# Designing an antibody against acyl carrier protein

The target is a bacterial acyl carrier protein: MDVLETVKEIIAEELMLDEDEVTAEATFDDLGADSLDIVEIVMAFEDEFDVEIPDEDAEEIQTVQDAVDYINDLL

The starting antibody Fv, with its heavy chain (HC) and light chain (LC) each numbered sequentially: VH: QVQLVQSGSELKKPGASVKVSCKASGYTFTDYAMNWVRQAPGQGLEWMGWINTDTGKPTYAQGFTGRFVFSLDTSVSTAYLQISSLKAEDTAVYYCARGGRVSLKRLYFRIPFGVWGQGTTVTVSS VL: DIQMTQSPSTLSASVGDRVTITCRASQSIDRLLAWYQQKPGKAPKLLIYKAHRLKSGVPSRFSGSGSGTEFTLTISSLQPDDFATYYCQQYGRLPVTFGQGTKLEIK

Computed backbone of the complex, before any changes:
């Protein structure tokens, strides 16, 4: 499982972006996500990776790479 | 540029069959589900179902489980809708629309339709 | 199945008007609602998804709001290009279902 690729796929699908617009360094704000989008993206991560992401941990995920790093630590 | 190009209009008699094609370009065809949507003259949009372009497995909406068949030819990035035993009420415009990524276990159906084919008019008259 | 009911069925308006179209779901769909514009002889065009998010390239005069069962599409200053039929769609549950459409006509 390529976590970076899957995270980018999820974010691109949720925000209706092309995958090449979703760079590892991008913040969710850079990608145009609001707070409700971020909740839905995190829920999509939980569903896809079959993990649980507590709200307090989700608040610390700011970049695409942060999400990748967090998920890799859980797997 | 992501595109879906459908085959041309069809004029058919009742009892005949028709096969509508939807050719994809600008993306990897097997990565995204393909939906079919019907619009009868002067009517709204009606979802007919989808096909998983990676596995070839169709899912049909209720009312479309009989005479309607979704199929693929992945070698030419094309989805097909075949309608057999055509009836007058099958007269409609038929659209293909790209769905979500089939690689995503739980999200591929929760995606709005951002890319549509231009539509294929099928007219069934005696 | 989730029924989507649009109102009004037909709306007459002039260029420059603010118009609002509503869509009601028979049960909650959270924010998983899209709005489409369709002109005669053309495929539907996605305008708004997740109830409020504008698709790339859609003019900012279009806006959407709502959550749960009640949703609106608003055009703040109607332009000649906006006379079309508008459909809402829920995409949160199968089967995917559309509203019956709202035809926006020139007054």

All structures and binding outcomes here are predictions from modeled complexes, not measurements.

## 1. What do valine at HC 107 and asparagine at LC 49 do?

With HC L107→V + LC Y49→N, predicted binding is weaker than for the starting design, which remains the reference. Y49, a framework residue, packs against target L15 and M16 and hydrogen-bonds to the L15 backbone, while L107 in CDR-H3 has no consistent contact. The mutant cannot be placed reliably on the target. A small, polar asparagine may cover that hydrophobic patch poorly, though the valine could also contribute.

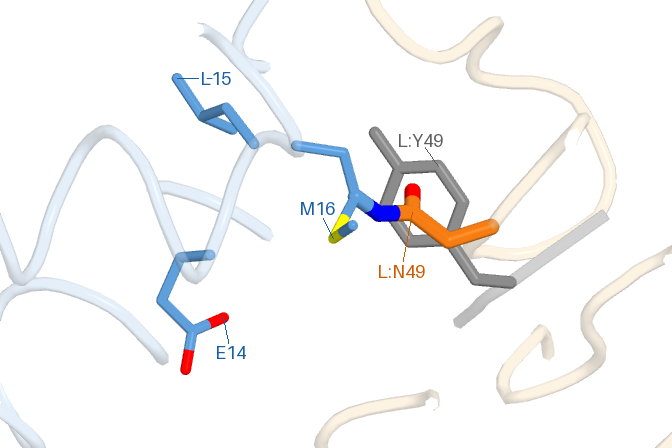
LC Y49→N near target E14, L15 and M16, with the old side chain gray, the new one orange and target residues blue. Only one of the repeated predictions is pictured each time, with dashes for its possible hydrogen bonds; the description keeps to bonds found in a majority of the models.

## 2. What about arginine at HC 103 and methionine at LC 49?

HC S103→R + LC Y49→M scores about level with the reference and is not kept. In CDR-H3, the arginine turns serine's hydrogen bond with target E9 into a salt bridge and also hydrogen-bonds to target T6. The methionine holds on to target M16 but lets go of L15. Gains and losses may cancel.

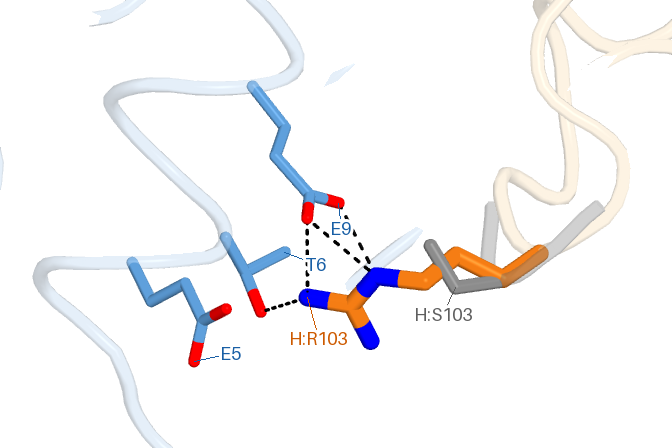
HC S103→R near target E5, T6 and E9.

## 3. How does the design fare with leucine at HC 106 and glycine at LC 31?

Predicted affinity falls with HC R106→L + LC R31→G, so the reference stays. R106 in CDR-H3 forms a salt bridge with target D47, and R31 in CDR-L1 pairs with target D37 and E40 while resting against L36. The mutant's binding mode is uncertain. Losing positive charge against so acidic a surface is a plausible cause.

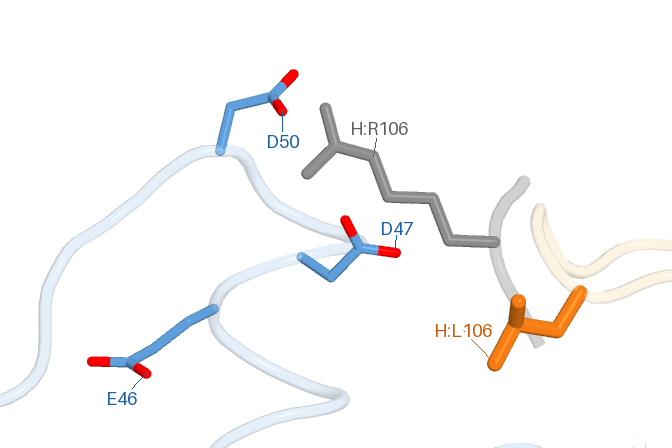
HC R106→L near target E46, D47 and D50.

## 4. What happens with serine at LC 31?

LC R31→S leaves predicted binding essentially unchanged and is not adopted. The serine makes no lasting contact, so the links to target L36, D37 and E40 appear dispensable, perhaps because exposed salt bridges gain little over contact with water. This casts suspicion on HC R106→L in trial 3, although glycine need not behave like serine.

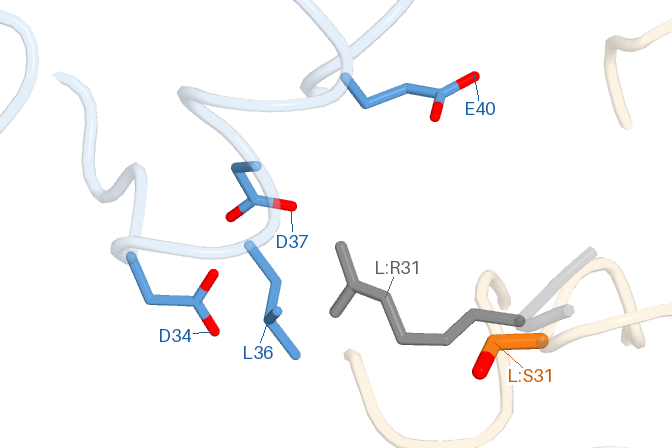
LC R31→S near target D34, L36, D37 and E40.

## 5. What comes of serine at HC 101 and isoleucine at LC 49?

HC R101→S + LC Y49→I scores about the same as the reference, which stands. In CDR-H3, the serine gives up arginine's salt bridges to target E9 and E19, but hydrogen-bonds to E9 and keeps the backbone hydrogen bond to E13. The isoleucine packs only on target M16. LC R53 loses its salt bridge to target D37 and takes up contact with L15, which may partly compensate.

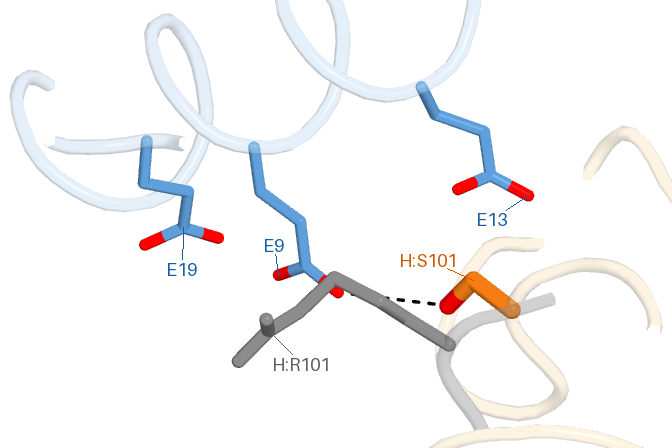
HC R101→S near target E9, E13 and E19.

## 6. And lysine at HC 103 with phenylalanine at LC 49?

Predicted binding is stronger with HC S103→K + LC Y49→F, and this design becomes the reference. Phenylalanine lacks tyrosine's hydrogen bond but still packs on target L15 and M16. The lysine leaves target E9 and only grazes E48.

Elsewhere, HC R101 gains a salt bridge to target E13, HC R106 packs on M43 and HC L107 on E14. These also appear in trial 2, so they cannot be the whole explanation. A nonpolar ring on the hydrophobic patch and extra positive charge could each help, and the trial does not separate them.

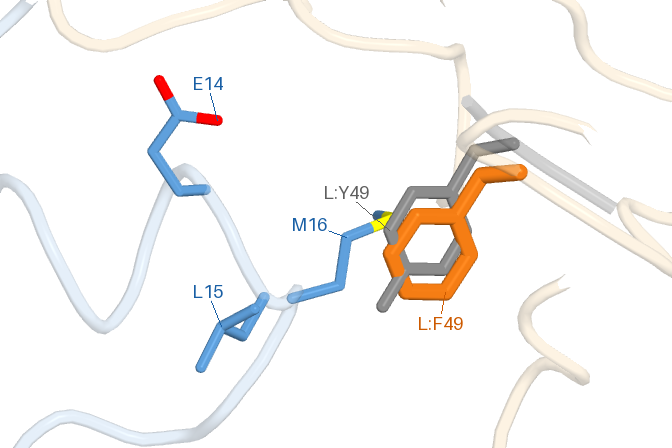
LC Y49→F near target E14, L15 and M16.

## 7. What does aspartate do at LC 50?

LC K50→D scores below the new reference and is set aside. The lysine, in CDR-L2, forms salt bridges with target E14 and E40. Aspartate loses them and puts a negative charge near target D37, so attraction probably gives way to repulsion.

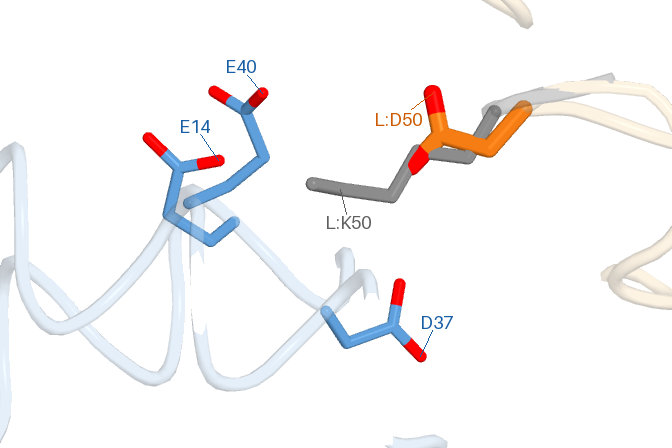
LC K50→D near target E14, D37 and E40.

## 8. How does arginine fare at LC 49?

Predicted affinity falls sharply with LC F49→R, so phenylalanine stays. The mutant has no dependable placement on the target. Although the target is acidic overall, this position faces its L15 and M16, where a charged group is probably costly to bury.

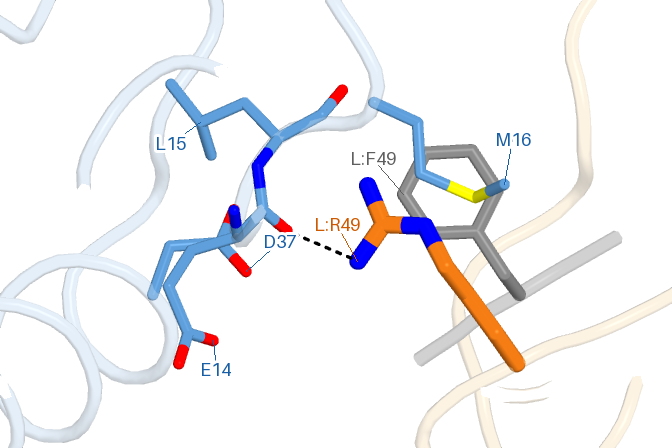
LC F49→R near target E14, L15, M16 and D37.

## 9. What about isoleucine at LC 49 and tyrosine at LC 53?

LC F49→I + LC R53→Y scores far below the reference and is dropped. F49 covers target L15 and M16, while R53 in CDR-L2 packs on L15, hydrogen-bonds to the G32 backbone and pairs with D37. The mutant's contacts cannot be read with confidence. Isoleucine is tolerated in trial 5, where R53 takes over L15, so changing both may leave that residue poorly covered. The tyrosine could also simply fit badly.

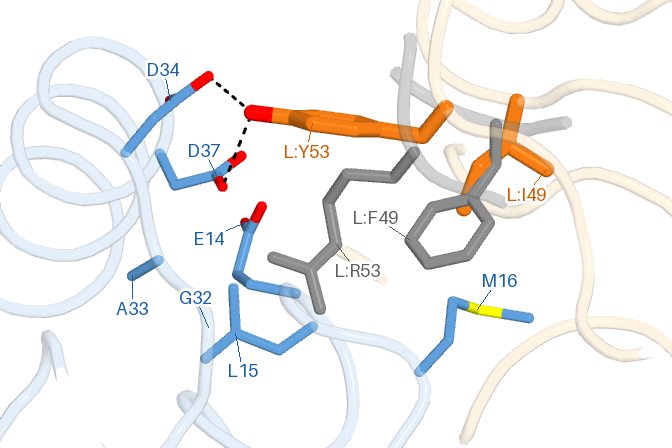
LC F49→I + LC R53→Y near target L15, M16, G32 and D37.

## 10. What follows from tyrosine at HC 105 and isoleucine at HC 114?

With HC K105→Y + HC G114→I, predicted binding is much weaker, and the reference holds. K105 packs against target E48 and hydrogen-bonds with it, while G114 only brushes target M16. No reliable complex emerges for the mutant. Losing the lysine could matter, as could forcing a branched side chain into a glycine position in CDR-H3.

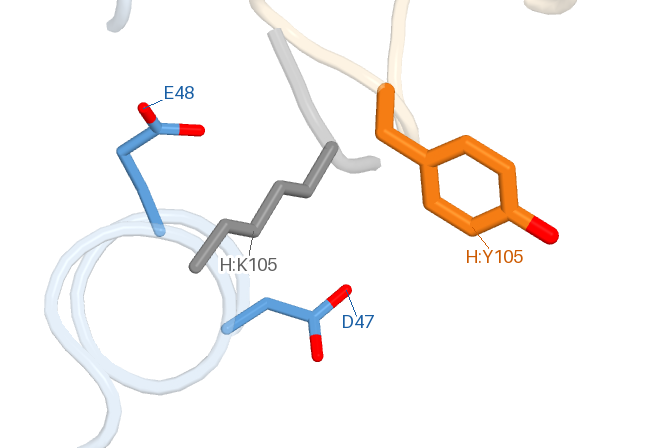
HC K105→Y near target D47 and E48.

## 11. What do isoleucines at HC 100 and 107 do?

HC G100→I + HC L107→I lowers predicted affinity and is not carried forward. Position 100, in CDR-H3, makes only glancing contact with target E13 before and after. L107 packs on target I10 and E14 in the reference, but isoleucine has no stable contact. Its branch, closer to the backbone, may be the wrong shape, though the loss of glycine may count too.

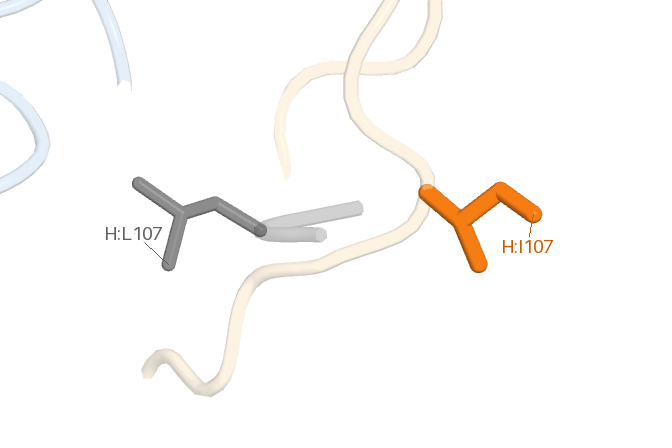
HC L107→I, with the old binder laid onto the new pose and no target residue close enough to draw.

## 12. And isoleucine at HC 107 with tyrosine at LC 49?

HC L107→I + LC F49→Y scores below the reference, which is retained. Tyrosine restores the hydrogen bond to the target L15 backbone and keeps the ring packing. Isoleucine again loses target I10 and E14, and HC R101 loses its salt bridge to E13. The repeat suggests that leucine suits position 107, but neither trial tests that mutation alone.

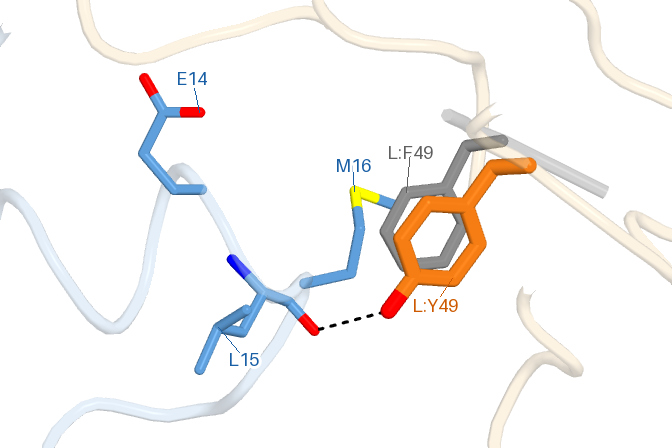
LC F49→Y near target E14, L15 and M16.

## 13. What happens with valine at LC 49 and asparagine at LC 50?

Predicted binding is weaker with LC F49→V + LC K50→N, so neither is kept. The pair removes both the ring over target L15 and M16 and the charge that pairs with E14 and E40. The mutant's position on the target is unclear, and either loss could be responsible.

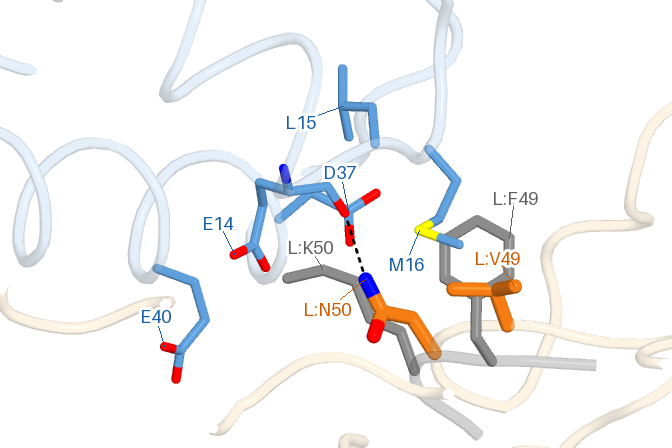
LC F49→V + LC K50→N near target E14, L15, M16, D37 and E40.

## 14. How does histidine fare at LC 53?

Predicted affinity rises sharply with LC R53→H, making this the reference. Arginine touches target L15, the G32 backbone and D37, whereas histidine packs against D37 and hydrogen-bonds to it. A compact, mostly neutral ring may fit here more easily than a long, flexible cation, but the contacts alone do not explain so large a gain.

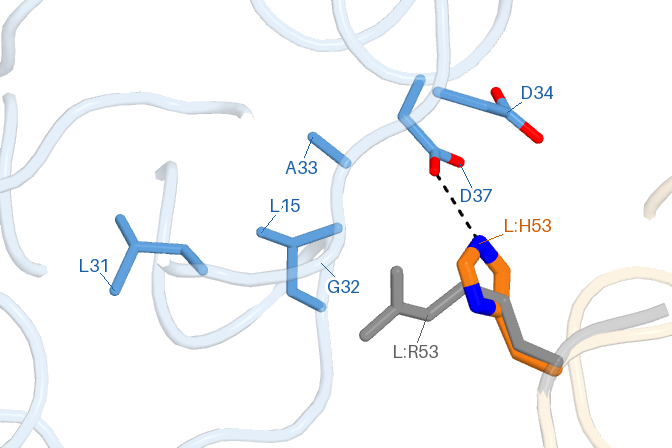
LC R53→H near target L15, G32, D34 and D37.

## 15. What does glycine do at HC 104?

HC L104→G scores far below the reference and is discarded. The leucine, in CDR-H3, packs on target I10, while glycine merely skims E48. Neighboring HC K105 loses its hold on target E48, HC R101 loses E19, and HC D31 ends up near the like-charged E9. New salt bridges from HC K105 to target D50 and HC R106 to E14 do not make up for it. The leucine probably both covers a hydrophobic spot and steadies the loop.

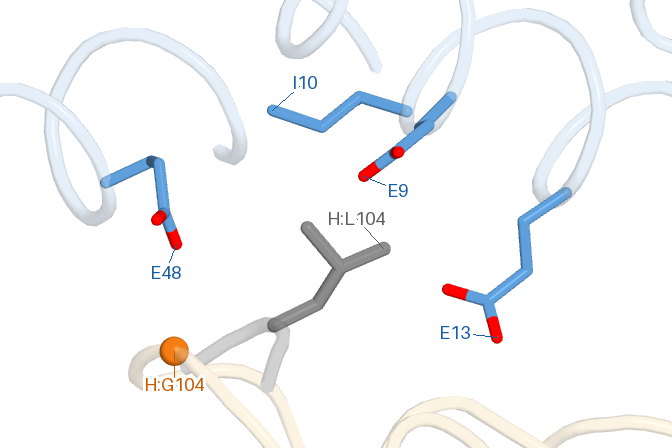
HC L104→G near target E9, I10, E13 and E48.

## What does this target want from a binder?

The best design, from trial 14, carries HC S103→K + LC Y49→F + LC R53→H. Its predicted binding is much stronger than the starting design's, and its modeled interface is moderately confident.

Its sequences are: VH: QVQLVQSGSELKKPGASVKVSCKASGYTFTDYAMNWVRQAPGQGLEWMGWINTDTGKPTYAQGFTGRFVFSLDTSVSTAYLQISSLKAEDTAVYYCARGGRVKLKRLYFRIPFGVWGQGTTVTVSS VL: DIQMTQSPSTLSASVGDRVTITCRASQSIDRLLAWYQQKPGKAPKLLIFKAHHLKSGVPSRFSGSGSGTEFTLTISSLQPDDFATYYCQQYGRLPVTFGQGTKLEIK

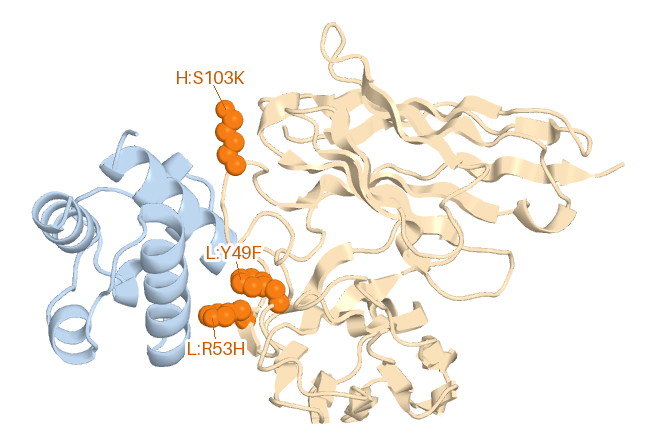
The final complex, with the target pale blue, the binder pale orange and side chains that differ from the start as orange spheres.

The predictions favor hydrophobic contacts framed by positive and polar groups. Target I10 is met by leucines at HC 104 and, less certainly, HC 107. Target L15 and M16 suit a large nonpolar residue at LC 49, with phenylalanine in the best design.

Around these, the predictions favor lysine at LC 50 for target E14, D37 and E40, and histidine at LC 53 for D37. HC K105 at target E48 and HC R106 at D47 look worth keeping, though each is changed only alongside another mutation. The salt bridges of LC R31, and possibly HC R101, matter less.

The clearest things to avoid are a negative charge at LC 50, arginine at LC 49 and glycine at HC 104. Even on this acidic target, positive charge appears to help only where it fits.